The target is a phage tail assembly protein from a marine sediment metagenome.

Target sequence: MEEIESKVPKLEIDAKNRIVEQTKEIPLIVNGKKTMITIRKLSTGVRNKIRSECSKTTILGGQPQVKVDELEIQEKILAKAIVKAPFEISVEGIKSLPCEVTDYIFEAYTLFAEPTLKKNLE

Starting minibinder sequence: SILRRIQIYNLKQNKKELEQEIEALKKIIKALEKILEKMKGLTSKKGKKEYKKEKKNLETKKTLLKMTKEDWKEVDEDLKKAQRQLREEERRA

Folding the sequences together gives this model.
């Protein structure tokens, strides 16, 4: 234990604190049993790519109109952000979940991963 | 294409951030592997519990590295596409 802290570069391994901050465990009840889901933060570029893929701009009568599929964004974000779960981690697996489960996970992700980004964009 | 050049700049910055994250994860994984080798000799109940905890932590970090490399590949492909599009736009001008 002491050897860990003395040999690891300061920046990467004040590690116990910083790595815990990169992931979060959230509980989910599966068949009456508590199971932990692990989520991670996404880079700005990955989030921007997902939003771009789910956004379509059309020109109607010379006026630009932007259509955004927020559900598709949510599903793609979760497929990238979930590290470990008792279900298939993919857009298809996320689509098969009850919406209350998906909403619960996404709310936890947002509170964990995006609070600073939301403030900066406002 | 000014917009294309801005897109390329942002993709390059994102790619660089992902490379830094990958390198940091590789260092952490190597450190954890060394730590786990030293912890194999622990015989106490507390020591064995800590070994299992750190082994799970190592597996999480390996998964994070894999996912971060996949993110890097996607950004790299987007960058190459944007660069090809810029070259085509400059030929037309």
């Amino acid at each position: 234990m002491e050897e860990i802290e003395s040999k690891v570069p300061k920046l990467e391994i004040d590690a116990k604190n910083r790595i815990v901050e990169q992931t979060k465990e959230i509980p989910l009840i599966v068949n009456g049993k508590k199971t932990m889901i692990t989520i991670r933060k996404l880079s700005t570029g990955v989030r921007n790519k997902i939003r771009s893929e789910c956004s379509k701009t059309t020109i109607l009568g010379g006026q630009p109109q932007v259509k955004v599929d927020e559900l598709e964004i949510q599903e793609k974000i979760l497929a990238k952000a979930i590290v470990k779960a008792p279900f298939e981690i993919s857009v298809e697996g996320i689509k098969s979940l009850p919406c209350e489960v998906t909403d619960y996970i996404f709310e936890a992700y947002t509170l964990f991963a995006e609070p600073t980004l939301k403030k900066n964009l406002e | 294409s000014i917009l294309r050049r801005i897109q390329i700049y942002n993709l390059k910055q994102n790619k660089k951030e992902l490379e830094q994250e990958i390198e940091a994860l590789k260092k952490i994984i190597k450190a954890l592997e060394k730590i786990l080798e030293k912890m194999k000799g622990l015989t106490s109940k507390k020591g064995k519990k800590e070994y299992k905890k750190e082994k799970k932590n190592l597996e999480t970090k390996k998964t994070l590295l894999k996912m971060t490399k996949e993110d890097w590949k996607e950004v790299d492909e987007d960058l190459k596409k944007a660069q090809r599009q810029l070259r085509e736009e400059e030929r037309r001008a």

All structures and binding outcomes here are computed predictions, and none has been measured.

Is the N14D mutant predicted to bind better than the starting design, our first reference? The edit lies in the binder's first helix, and N14 has no reliable contacts because the starting design cannot be confidently placed on the target.

Yes, it is predicted better and becomes the reference. D14 hydrogen-bonds to target S43, suggesting that a carboxylate helps anchor the helix at this loop.

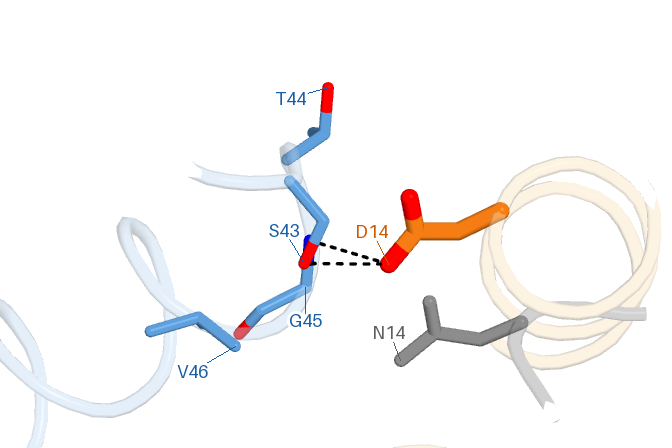
N14D, with the old side chain in gray, the new one in orange, and target S43, T44, G45 and V46 in blue. Throughout, dashed lines are the polar contacts of just the one model drawn; the text goes by what most predictions agree on, which may be fewer bonds.

Do E21D and I28V together raise, lower or preserve predicted binding? In the first helix, E21 grazes target I19 and Q22, while I28 rests against target A15, K16 and I19.

They raise it, and both edits enter the reference. D21 forms a salt bridge with target R18, and V28 retains target A15 and K16. Binder A24 and K27 now also meet target A15, and the backbone of binder E17 hydrogen-bonds to target R18. Shorter side chains may let the helix settle closer, though neither edit can be credited alone.

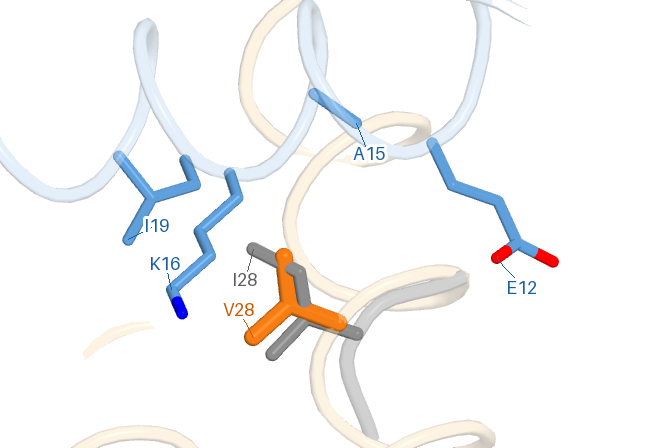
I28V beside target E12, A15, K16 and I19.

True or false: K61S, which replaces a second-helix lysine lying against target I19, is predicted to loosen binding?

True, the mutant is predicted to bind less tightly. S61 hardly reaches target I19, and several first-helix contacts disappear, although binder V28 picks up that isoleucine. Lysine's long hydrocarbon stem probably supplies packing that serine cannot.

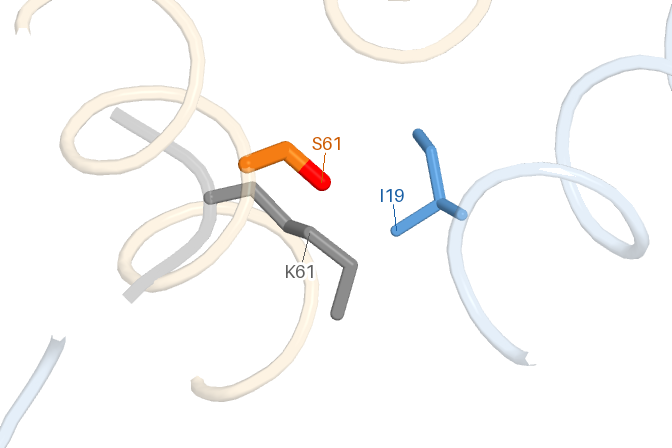
K61S beside target I19.

What is your best estimate: does D71Q strengthen, weaken or preserve binding? D71, in the second helix, forms a salt bridge with target R40 and touches target V46.

It weakens binding greatly, by this estimate, and the binder no longer has a reliable placement. Losing the negative charge opposite target R40 is a likely cause.

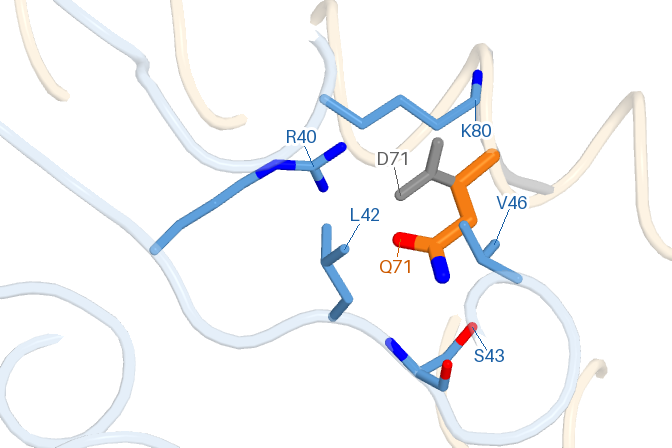
D71Q laid onto the reference pose, with target R40, L42, S43, V46 and K80.

Is the L64G mutant expected to keep, gain or lose binding? L64 sits in the second helix against target T23 and R40.

It is expected to lose a great deal, and no dependable arrangement of the complex emerges. Glycine removes the nonpolar side chain and tends to destabilize helices, and either effect could matter.

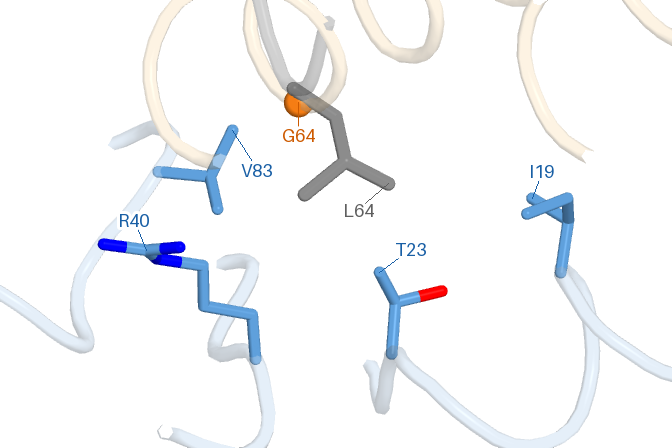
L64G laid onto the reference pose, with target I19, T23, R40 and V83.

If L64M and D71Y went into the second helix, would the modelled complex be more or less stable? L64 contacts target T23 and R40, while D71 pairs with target R40 and meets target V46.

It would be far less stable in the model, with the binder's position uncertain. Tyrosine, like glutamine, cannot supply the salt bridge, but this mutant alone cannot separate the two edits.

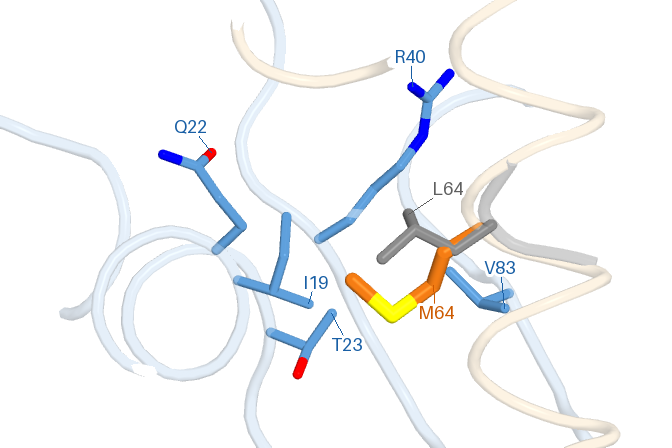
L64M from the double mutant, laid onto the reference pose, with target I19, Q22, T23, R40 and V83.

Is the mutant carrying Q20E and V28Q predicted to be the better binder? In the first helix, Q20 brushes target R18, and V28 nestles against target A15 and K16.

No, it is predicted worse. E20 has no lasting contact, while Q28 meets target I19 and hydrogen-bonds to target Q22. The binder shifts, and its A24 and K27 lose their packing. The longer, polar glutamine may draw the helix out of place, though Q20E could contribute.

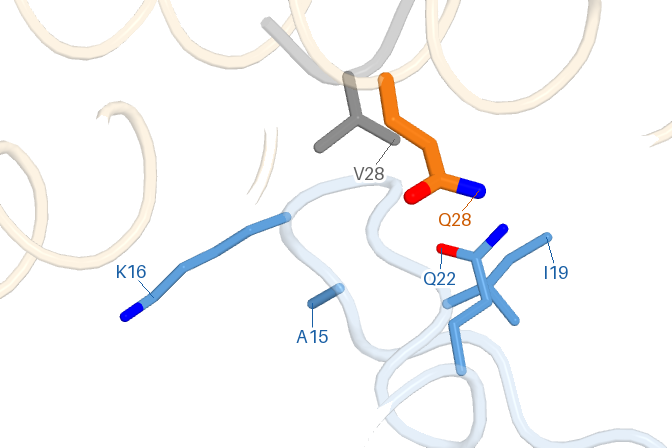
V28Q beside target A15, K16, I19 and Q22.

Do D21Y and L25F raise, lower or preserve predicted binding? In the first helix, D21 pairs with target R18, and L25 leans on target I19.

They lower it. Both aromatic rings settle against target Q22 instead. The salt bridge is gone, as are the binder's E17 hydrogen bond and K27 packing. Lost charge, added bulk or both may be responsible.

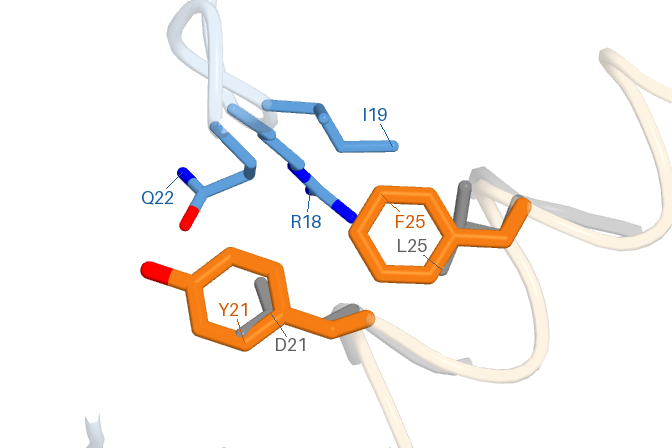
D21Y and L25F beside target R18, I19 and Q22.

True or false: with K61A replacing the second-helix lysine that contacts target I19, the mutant is predicted to bind less tightly than the reference?

True, predicted binding is weaker. A61 only skims target I19, the binder moves, and first-helix contacts with target A15 and R18 are lost. Alanine favors helices yet fares like serine, so side-chain reach seems to matter here.

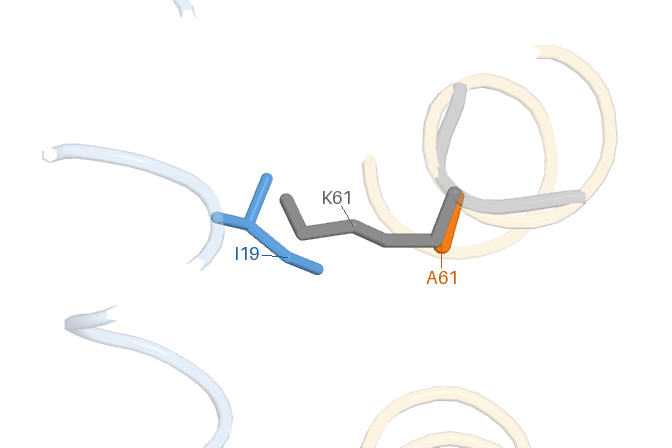
K61A beside target I19, with the old binder laid onto the new pose.

Would you estimate that L64E strengthens, weakens or preserves binding? The edit replaces the second-helix leucine lying against target T23 and R40.

It weakens predicted binding sharply, leaving no trustworthy placement. Although target R40 is positively charged, this spot apparently needs nonpolar packing more than another acid.

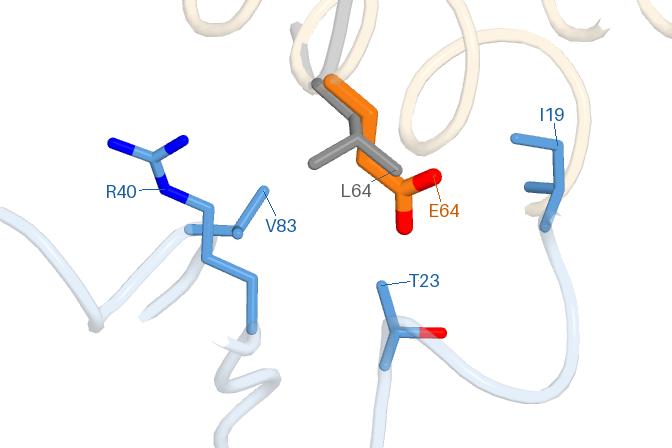
L64E laid onto the reference pose, with target I19, T23, R40 and V83.

Should we expect L64M alone to keep, gain or lose binding? Again, the outgoing leucine touches target T23 and R40.

A large gain is predicted, and this mutant becomes the reference. M64 keeps both contacts and also reaches target I19. Binder D21 adds a hydrogen bond to target Q22, while binder T60 and M67 meet target T38 and K80, respectively. Flexible, nonpolar methionine probably fits this space better. The result also points to D71Y as the harmful edit in the earlier pair.

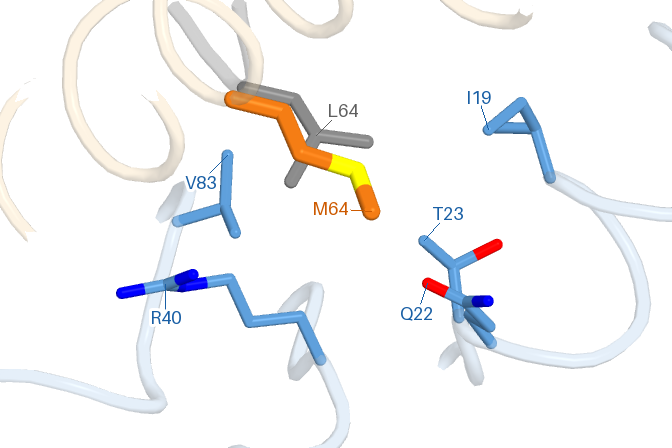
L64M beside target I19, Q22, T23, R40 and V83.

If D21Q and K27I went into the first helix, would the modelled complex be more or less stable? D21 bonds with target R18 and Q22, and K27 rests on target A15.

It would be about equally stable in the model, so the reference stays. Q21 merely lies against target Q22, and binder E17 loses its hydrogen bond. However, I27 covers target L11 as well as A15, and binder M64 gains target V83. Added nonpolar contact may offset the lost polar bonds.

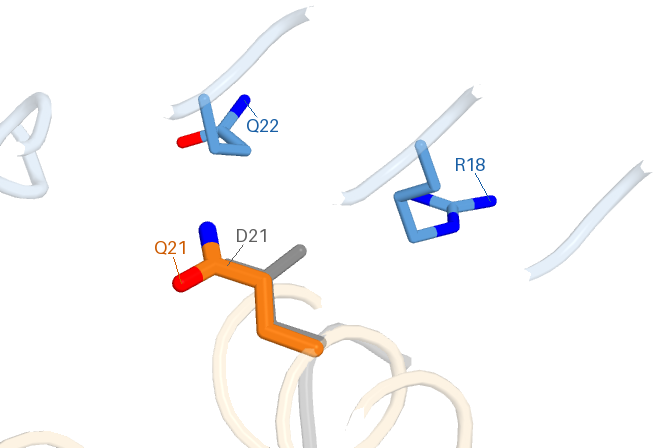
D21Q beside target R18 and Q22.

Is the A24S mutant predicted to be the better binder? A24, in the first helix, is tucked against target A15 and I19.

No, it is predicted far worse. S24 only grazes target R18, binder V28 leaves target K16, and binder D14 loses a hydrogen bond to the backbone of target T44. A hydroxyl is probably costly to bury in this nonpolar patch.

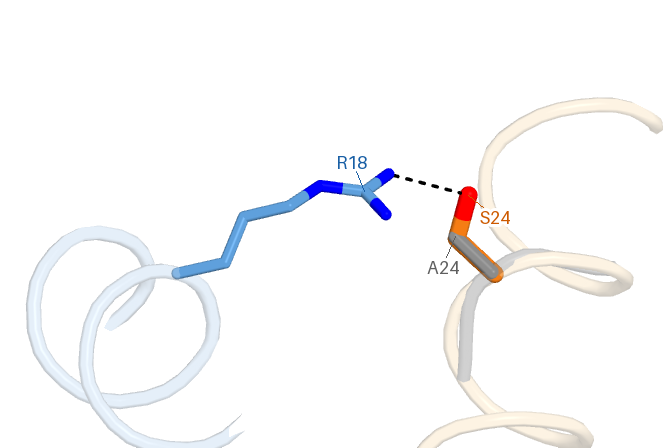
A24S beside target R18, with the old binder laid onto the new pose.

Does D21Q alone raise, lower or preserve predicted binding? D21 makes the salt bridge to target R18 and a hydrogen bond to target Q22.

It lowers it greatly. Neutral Q21 makes only glancing contact with target R18, I19 and Q22, and binder D14, E17 and M64 also lose interactions. The charge pair appears important, which suggests that K27I compensates for its loss in the double mutant.

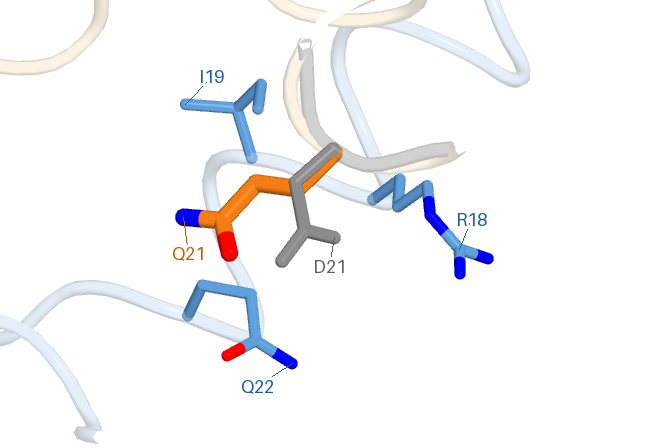
D21Q beside target R18, I19 and Q22.

True or false: the mutant combining A24S and K56N is predicted to bind less tightly than the reference? A24 sits against target A15 and I19, while K56, in the second helix, has no consistent target contact.

True, and the predicted loss is large. This time S24 keeps the packing, N56 brushes target K84, and binder M64 gains target V83, while binder D21 loses its hydrogen bond to target Q22. These contacts hardly explain so large a drop, but an unfavorably placed hydroxyl would fit both A24S mutants.

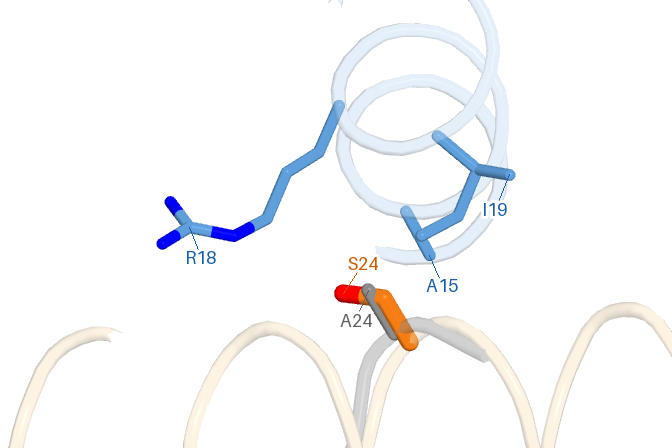
A24S beside target A15, R18 and I19.

By your estimate, do T60I and V75A strengthen, weaken or preserve binding? In the second helix, T60 contacts target T38, and V75 just reaches target V46.

They weaken predicted binding greatly. I60 meets target K84 instead, and A75 has no stable contact. Binder M64 gains target V83, but hydrogen bonds vanish from binder D14 to the target backbone and from binder D21 to target Q22. The bulkier isoleucine may disturb how the helices sit, though neither edit is tested alone.

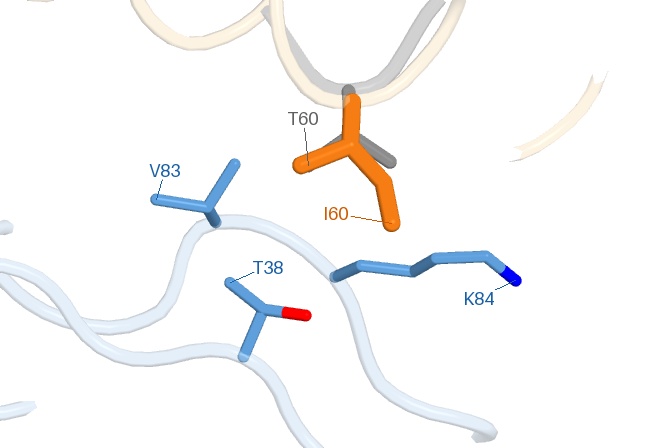
T60I beside target T38, V83 and K84.

The best design overall carries N14D, E21D, I28V and L64M. It has a confidently modelled interface and is predicted to bind far better than the starting design.

Final sequence: SILRRIQIYNLKQDKKELEQDIEALKKVIKALEKILEKMKGLTSKKGKKEYKKEKKNLETKKTMLKMTKEDWKEVDEDLKKAQRQLREEERRA

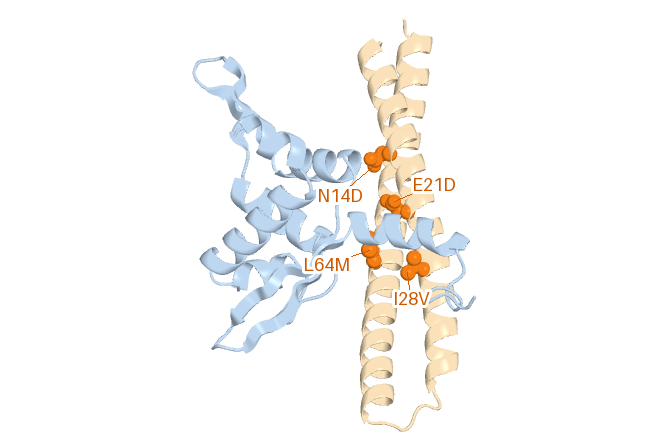
The whole final complex, with the target pale blue, the binder pale orange and the side chains that differ from the start as orange spheres.

The predictions favor a nonpolar center around target A15 and I19, flanked by acidic anchors. In the center, the binder does best with small alanine at 24, flexible methionine at 64 and a long side chain such as lysine at 61. Binder L25 and V28 complete the patch, though they are tested only in paired edits.

The favored anchors are binder D14 for target S43 and the backbone of T44 and G45, binder D21 for target R18 and Q22, and binder D71 for target R40. Binder E74 and D78 add salt bridges to target K80 and K49, but their importance is untested. The predictions argue against removing the charge at binder positions 21 or 71, shortening 61, placing serine at 24, or putting glycine or glutamate at 64.